User: A lone histidine sits among the charged and nonpolar residues of a site on Mini-ribonuclease 3 from Heliobacteriaceae. What does a 70-residue minibinder need to fit there?

Target: MEKRDEPVEPGRTLMGGDWKDWRGSVPAELPSPLALAYLGDAVYELWVRRTLIEVGVVKVAQLHKQAVEIVRAASQVALLRRIEPFLDDEEKEWVRRGRNADSGRSPRSTDVATYRLSTGFECLVGYWSLARPERLPFLREQLALWLDKRENERGCGSNTLPGMKEMEPK

Starting binder: NEAVDQIYADEAYMREVYEDRAQHRFNLLVQAEPGDKEVEAVARGLKAKDLAVMEIRLGQFLDQSLSDLQ

Computed backbone of the complex, before any changes:
Amino acid sequence: MEKRDEPVEPGRTLMGGDWKDWRGSVPAELPSPLALAYLGDAVYELWVRRTLIEVGVVKVAQLHKQAVEIVRAASQVALLRRIEPFLDDEEKEWVRRGRNADSGRSPRSTDVATYRLSTGFECLVGYWSLARPERLPFLREQLALWLDKRENERGCGSNTLPGMKEMEPK
Amino acid sequence: NEAVDQIYADEAYMREVYEDRAQHRFNLLVQAEPGDKEVEAVARGLKAKDLAVMEIRLGQFLDQSLSDLQ
């Protein structure tokens, strides 16, 4: 086995890309769909927690309770189905690649088709985070709209976040 | 009583979701590098950490929710 004593070049990552590019520019080569889904899992949960706080959920017990409902695979797929008309062809391709890369070994609470689609959604979010970060405000808007629908189903009145607008399909 | 029963039902539901998410993240890692023993070992450690964090968060939920009833 060859022993490497050379310093790591600036900007190189273990994920296969110029590591300084992940700080604000598109990497020269995106990682695999499963690596993007792994990133997307974290990014989505960050945006869920942020959005909950922005709409007024500030007690930690309620943050835990509400976040788990939103991050579960079935909820991710419901959101994906809602946003699919607004996705361009490349975004749809990343969803397909993420779904297809997942073997379908679902946790016991989720069927295989739903589980694989949720991995596709996370792959899309990971792709956005690295390659199209200008799309993340769209994700925030859709999460806020989803939370507004939940509040209407539980009570009276609409409570859309200030400045939120429905985007037209591409 | 009904309020206490609902709090524990909520905790059980949250536990199921947290466990499913921990398993999902484990699956993503091991499927990304199939057969890599070092990746699998890291994935097992991360899953164990996820489950430990879960227990802390469920405890926080129970403590706060039961305290709010009083």

Reply: Every structure and binding outcome here is predicted rather than measured. Each mutant is compared with the parent sequence, meaning the best design so far.

User: Binder Asp20 rests against target Pro107 and hydrogen-bonds to Ser109, while binder Asn27 bonds to target Tyr115 and the Arg105 backbone. Does D20N with N27G favour binding or disfavour it?

Reply: It strongly disfavours predicted binding, and no reliable complex emerges. Asparagine removes a charge, and glycine gives up side-chain hydrogen bonds and may loosen the helix. Either could be responsible.

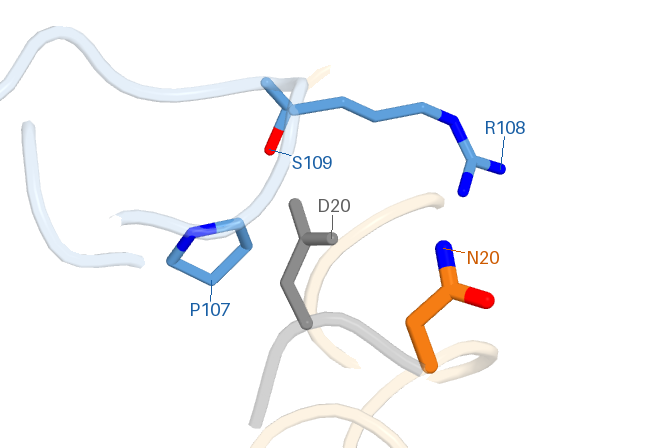
D20N is overlaid on the parent pose near target Pro107, Arg108 and Ser109, with the old side chain gray, the new one orange and target residues blue. Each close-up shows one of several predicted models, with close polar atoms joined by dashes; the text counts only contacts that most of the models share.

User: Binder Arg57 lies against target His64, close to the target's similarly charged Arg49. Would R57D help or hurt?

Reply: It is predicted to hurt badly, leaving the binder's placement uncertain. Reversing the charge looks attractive, but aspartate may be too short to cover His64 or reach Arg49, and it suits helices poorly.

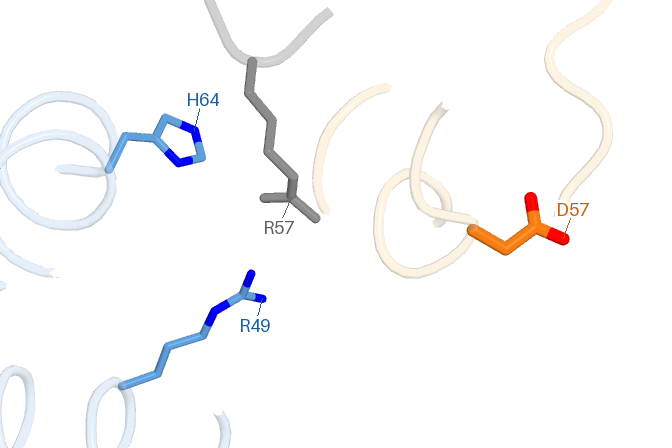
R57D is overlaid on the parent pose beside target Arg49 and His64.

User: Binder Tyr13 hydrogen-bonds to target Glu69 and Arg72, and binder Arg21 forms salt bridges with target Asp41 and Glu122. Tell me whether Y13D with R21K gains or loses affinity.

Reply: It gains a great deal of predicted affinity and becomes the parent sequence. Asp13 pairs with target Arg72. Lys21 keeps both bridges, nestles against target Val71 and bonds to its backbone. Elsewhere, binder Arg25 gains a bridge to target Glu45, while binder Glu19 loses one to target Arg108. Better charge pairing probably contributes, though neither change can take sole credit.

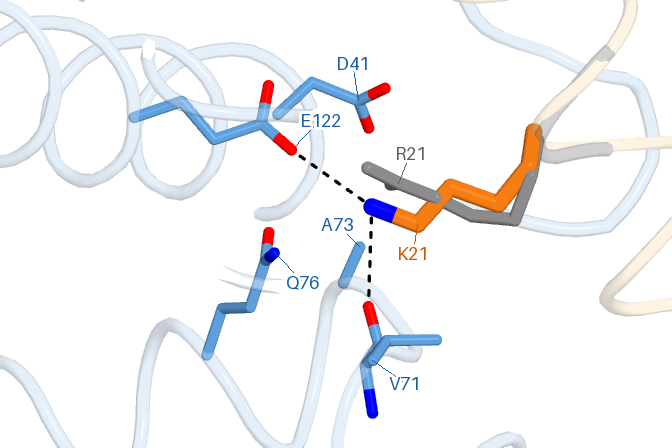
R21K is shown with target Asp41, Val71 and Glu122.

User: Binder Asn27 still bonds to target Tyr115 and the Arg105 backbone. Does N27D make the binder stick better?

Reply: No, modelled binding is worse. Asp27 finds no lasting partner, and binder Gln31 loses contact with target Gly104. Aspartate is similar in size but lacks the amide's hydrogen-bond donor, which this spot seems to need.

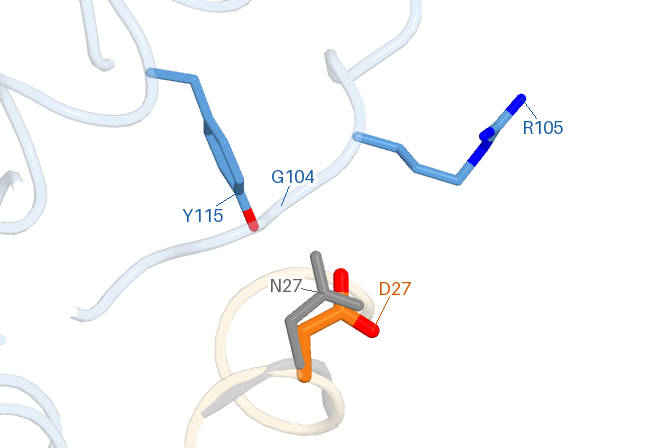
N27D is shown with target Gly104, Arg105 and Tyr115.

User: Binder Gln64 touches target Lys59 and Ala61 and bonds to the backbone of Val60 and Ala61. Is it correct that Q64F outperforms the parent sequence?

Reply: No, it is predicted to underperform. Phe64 only leans on target Val60, and that nonpolar contact apparently cannot replace the hydrogen bonds.

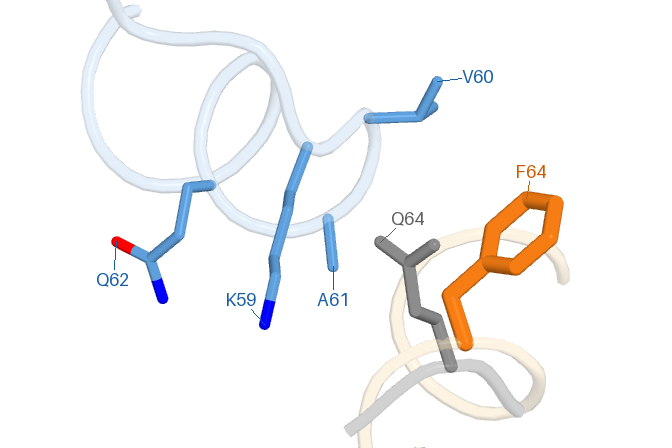
Q64F is shown with target Lys59, Val60 and Ala61.

User: Binder Glu38, in the second helix, has no consistent contact with the target. Does E38R favour binding or disfavour it?

Reply: It favours binding in the prediction and is carried forward. Arg38 has no consistent partner either, so the contacts do not explain the gain.

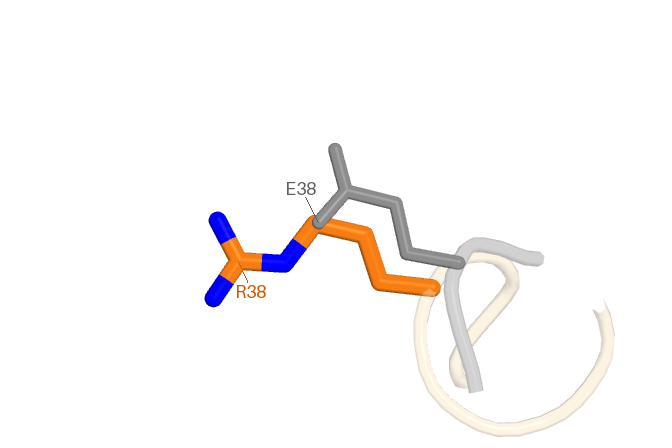
E38R is shown with no target residue near enough to draw.

User: Binder Arg57 touches target His64, and binder Gln64 holds the target backbone at Val60 and Ala61. Would R57D with Q64E help or hurt?

Reply: The pair is expected to hurt severely, with no dependable bound arrangement. Given its earlier result alone, R57D could be enough to account for this.

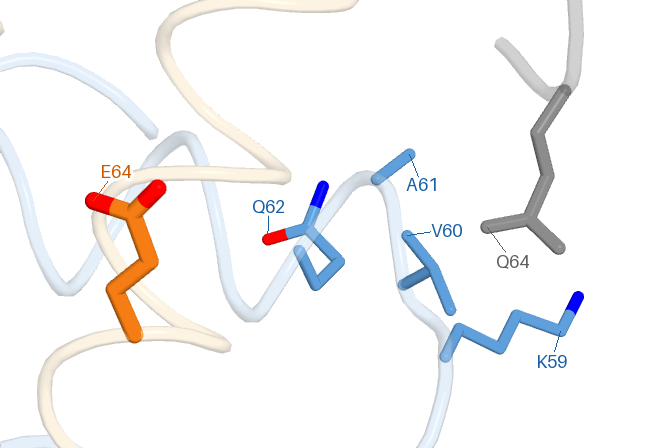
Q64E is overlaid on the parent pose near target Lys59, Val60 and Ala61.

User: Binder Lys21 engages target Asp41, Glu122 and Val71. Tell me whether affinity rises or falls when K21R accompanies R57D, beside target His64.

Reply: Computed affinity falls sharply, and the binder cannot be placed reliably. Arginine at 21 makes both salt bridges in the starting design, so Asp57 is the likelier cause.

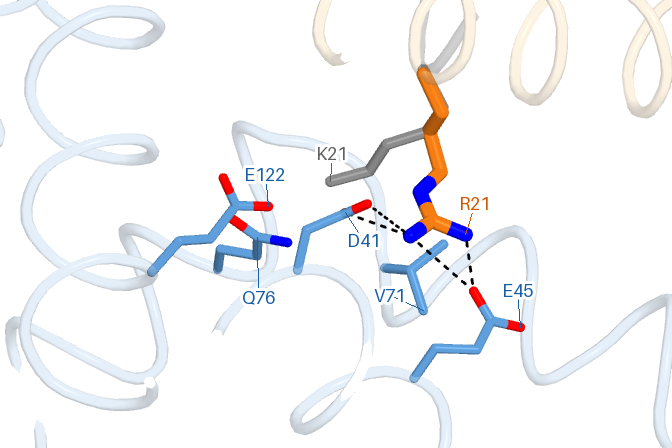
K21R is shown with target Asp41, Val71 and Glu122.

User: Binder Gln31 lies along target Asp102, Ser103 and Gly104, and binder Arg57 remains near target Arg49 and His64. Does Q31K with R57E make the binder stick better?

Reply: No, predicted binding stays roughly where it is, so the parent sequence stands. Lys31 adds a salt bridge to target Asp102 and Glu57 one to target Arg49, both retaining their packing. Exposed bridges may barely repay the cost of shedding water, or the changes may offset each other. Glutamate's tolerance here suggests that aspartate's problem at 57 goes beyond charge.

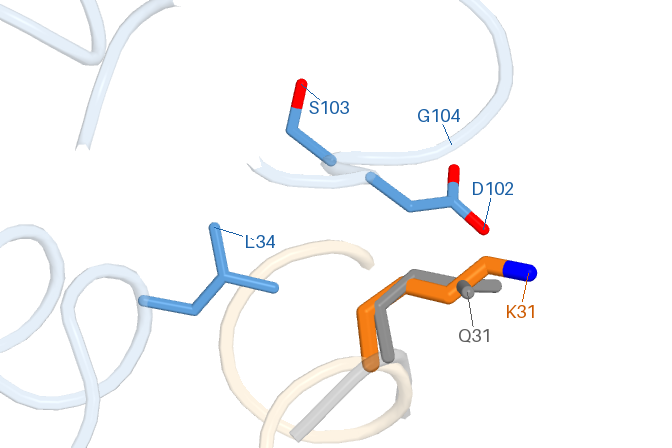
Q31K is shown with target Asp102, Ser103 and Gly104.

User: Binder Gln64 bonds to the target backbone at both Val60 and Ala61. Is it correct that Q64E alone outperforms the parent sequence?

Reply: No, it underperforms in the model. Glu64 still touches target Lys59 and bonds to Ala61, but the Val60 bond disappears, which may explain the decline.

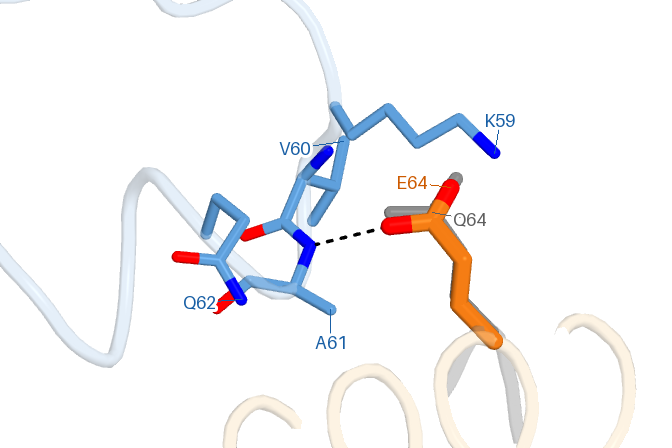
Q64E is shown with target Lys59, Val60 and Ala61.

User: Binder Gln60 touches target Val60 and hydrogen-bonds to His64, the histidine that binder Arg57 rests on. Does R57D with Q60E favour binding or disfavour it?

Reply: It heavily disfavours modelled binding, yielding no trustworthy complex. Two contacts with the histidine may be disturbed, though Asp57 alone could suffice.

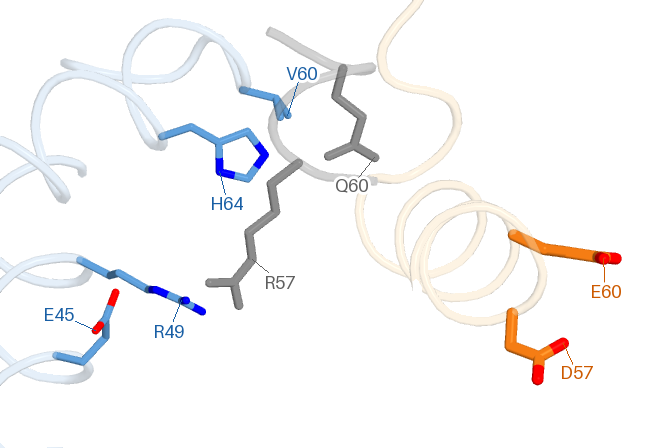
R57D and Q60E are overlaid on the parent pose near target Arg49, Val60 and His64.

User: Binder Val17 sits against target Val68 and Arg72, and binder Phe61 against target Ala61 and Lys65. Would V17D with F61L help or hurt?

Reply: It hurts greatly in the prediction. Asp17 pairs with target Arg72, but binder Asp13 loses that bridge, and Leu61 only grazes target Ala61. Binder Met14 comes away from target His64 and Val68, although binder Tyr18 picks up the histidine. Together the changes seem to sacrifice nonpolar packing merely to move a salt bridge.

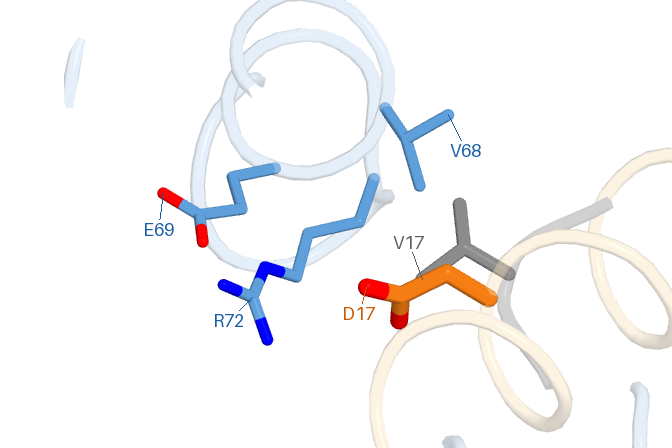
V17D is shown with target Val68, Glu69 and Arg72.

User: Binder Arg57 still rests on target His64. Tell me whether R57D alone gains or loses affinity in the current parent sequence.

Reply: It loses much of its predicted affinity, again without a credible placement. The improvements elsewhere apparently cannot compensate for aspartate here.

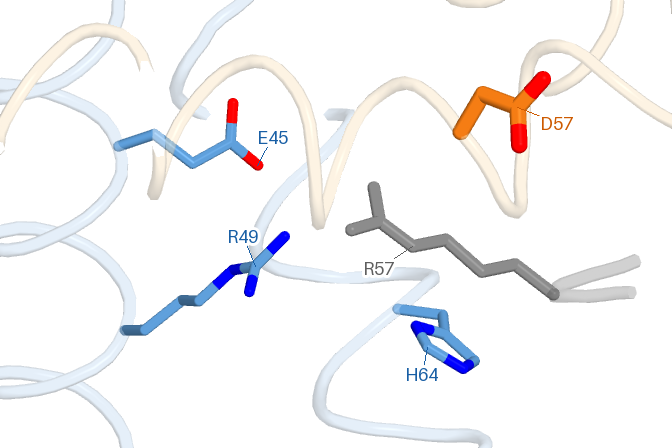
R57D is overlaid on the parent pose near target Glu45, Arg49 and His64.

User: Binder Asn27 links target Tyr115 with the Arg105 backbone. Does N27V make the binder stick better?

Reply: No, computed binding is far worse, and the bound arrangement is uncertain. Valine's side chain can make neither hydrogen bond. Along with the aspartate and glycine mutants, this points to a need for the amide.

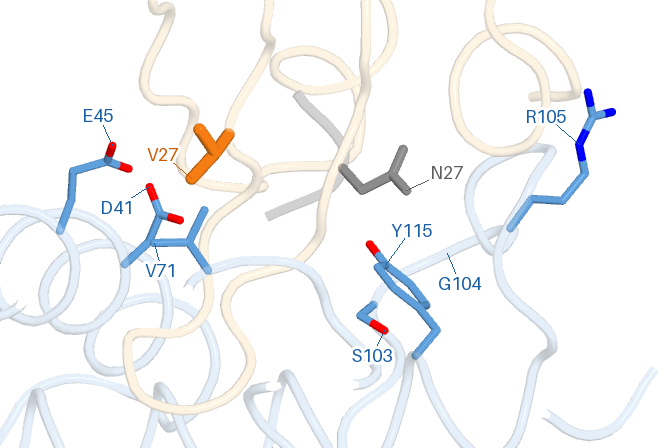
N27V is overlaid on the parent pose near target Gly104, Arg105 and Tyr115.

User: Binder Gln60 contacts target Val60 and His64. Is it correct that Q60E alone outperforms the parent sequence?

Reply: No, it is expected to underperform. Glu60 keeps the hydrogen bond to target His64 but loses contact with target Val60, perhaps because a charged group is less comfortable against a nonpolar neighbour.

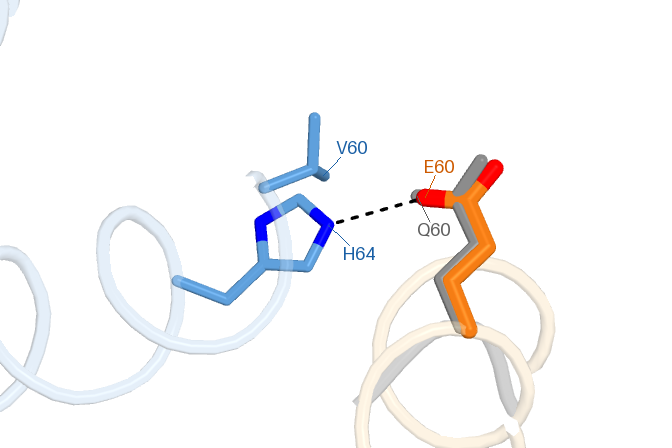
Q60E is shown with target Val60 and His64.

User: Binder Asp13 forms a salt bridge with target Arg72. Does D13L favour binding or disfavour it?

Reply: It strongly disfavours predicted binding. Leu13 hardly reaches the arginine, and binder Gln23 and Gln64 lose their respective contacts with target Pro107 and Lys59. The bridge may help seat the whole binder.

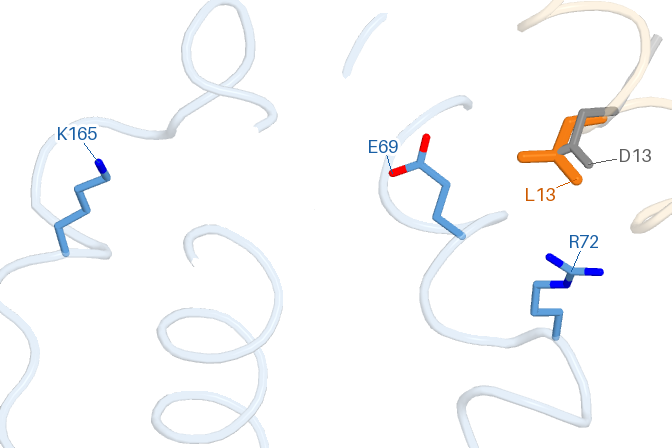
D13L is shown with target Glu69, Arg72 and Lys165.

User: Binder Glu33, in a loop, has no regular target partner, while binder Gln64 contacts target Lys59, Val60 and Ala61. Would E33N with Q64E help or hurt?

Reply: It is predicted to help, and both changes enter the parent sequence. Glu64 keeps the packing and both backbone bonds, while Asn33 makes no lasting contact. Since Q64E alone is worse in the same background, E33N appears to make the difference. It might alter the loop or offset the added negative charge, but its contacts offer no explanation.

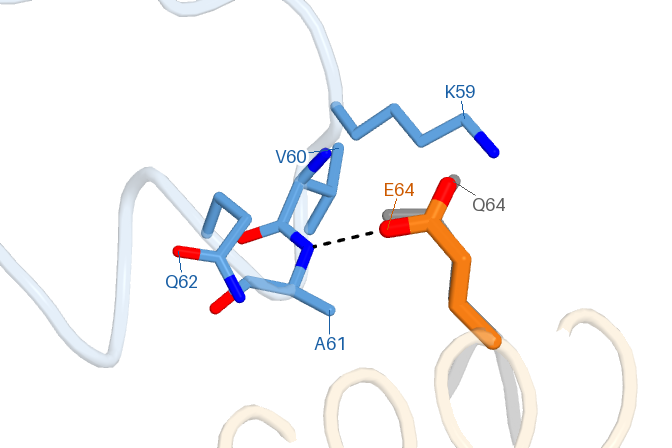
Q64E is shown with target Lys59, Val60, Ala61 and Gln62.

User: Binder Val17 touches target Val68 and Arg72, and binder Arg57 touches target His64 near Arg49. Tell me whether V17D with R57S gains or loses affinity.

Reply: It loses modelled affinity. Ser57 still touches the histidine, without the neighbouring like charges. Asp17 keeps its packing but again takes target Arg72 from binder Asp13. The two aspartates may compete, although serine's share of the loss is unknown.

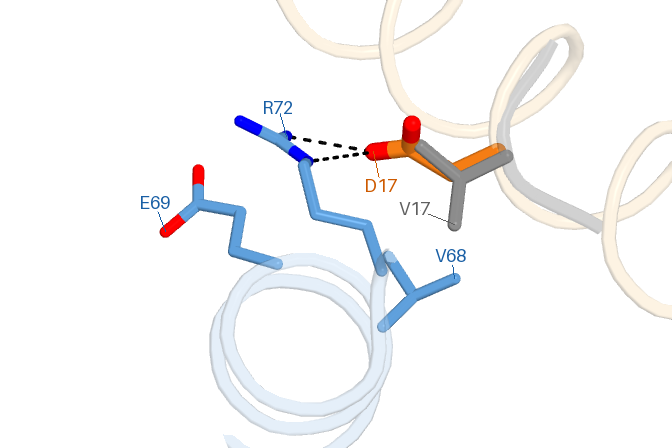
V17D is shown beside target Val68, Glu69 and Arg72.

User: Binder Lys21 bridges target Asp41 and Glu122 and bonds to the Val71 backbone. Does K21L make the binder stick better?

Reply: No, predicted binding is much worse, with no convincing complex. Leucine would probably leave the two target acids against a nonpolar group, deprived of a shared positive partner.

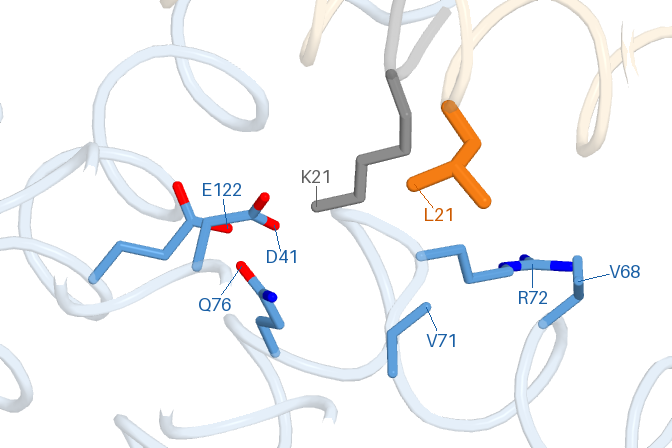
K21L is shown with target Asp41, Val71 and Glu122.

User: Which design comes out best overall?

Reply: The one carrying Y13D, R21K, E33N, E38R and Q64E. It is predicted to bind far better than the starting design, with a confidently modelled interface.

Final binder: NEAVDQIYADEADMREVYEDKAQHRFNLLVQANPGDKRVEAVARGLKAKDLAVMEIRLGQFLDESLSDLQ

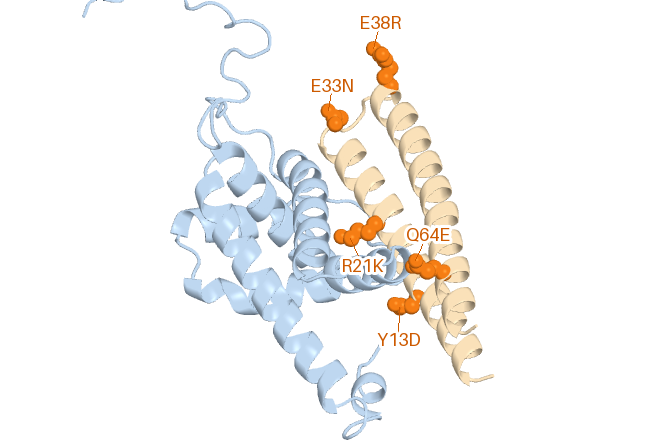
The final complex shows the target in pale blue and the binder in pale orange, with side chains that differ from the start as orange spheres.

User: What does this target want from a binder?

Reply: On the binder's first helix, the predictions favour aspartate at 13 facing target Arg72, a positive side chain at 21 between target Asp41 and Glu122, and asparagine at 27 for target Tyr115 and the Arg105 backbone. Binder Met14, Val17 and Tyr18 cover target Val68, while binder Asp20, His24 and Arg25 add polar contacts, though none of these six is changed alone.

On the second helix, they favour a long side chain at 57 and neutral glutamine at 60 around target His64, with a hydrogen-bonding group at 64 for the target backbone. Glutamate there comes out ahead only alongside binder Asn33. Binder Phe61 supplies packing, and binder Arg38 helps without a clear contact.

They argue against aspartate at 57, nonpolar replacements at 13, 21, 27 or 64, acids at 27 or 60, and probably an acid at 17 competing for target Arg72.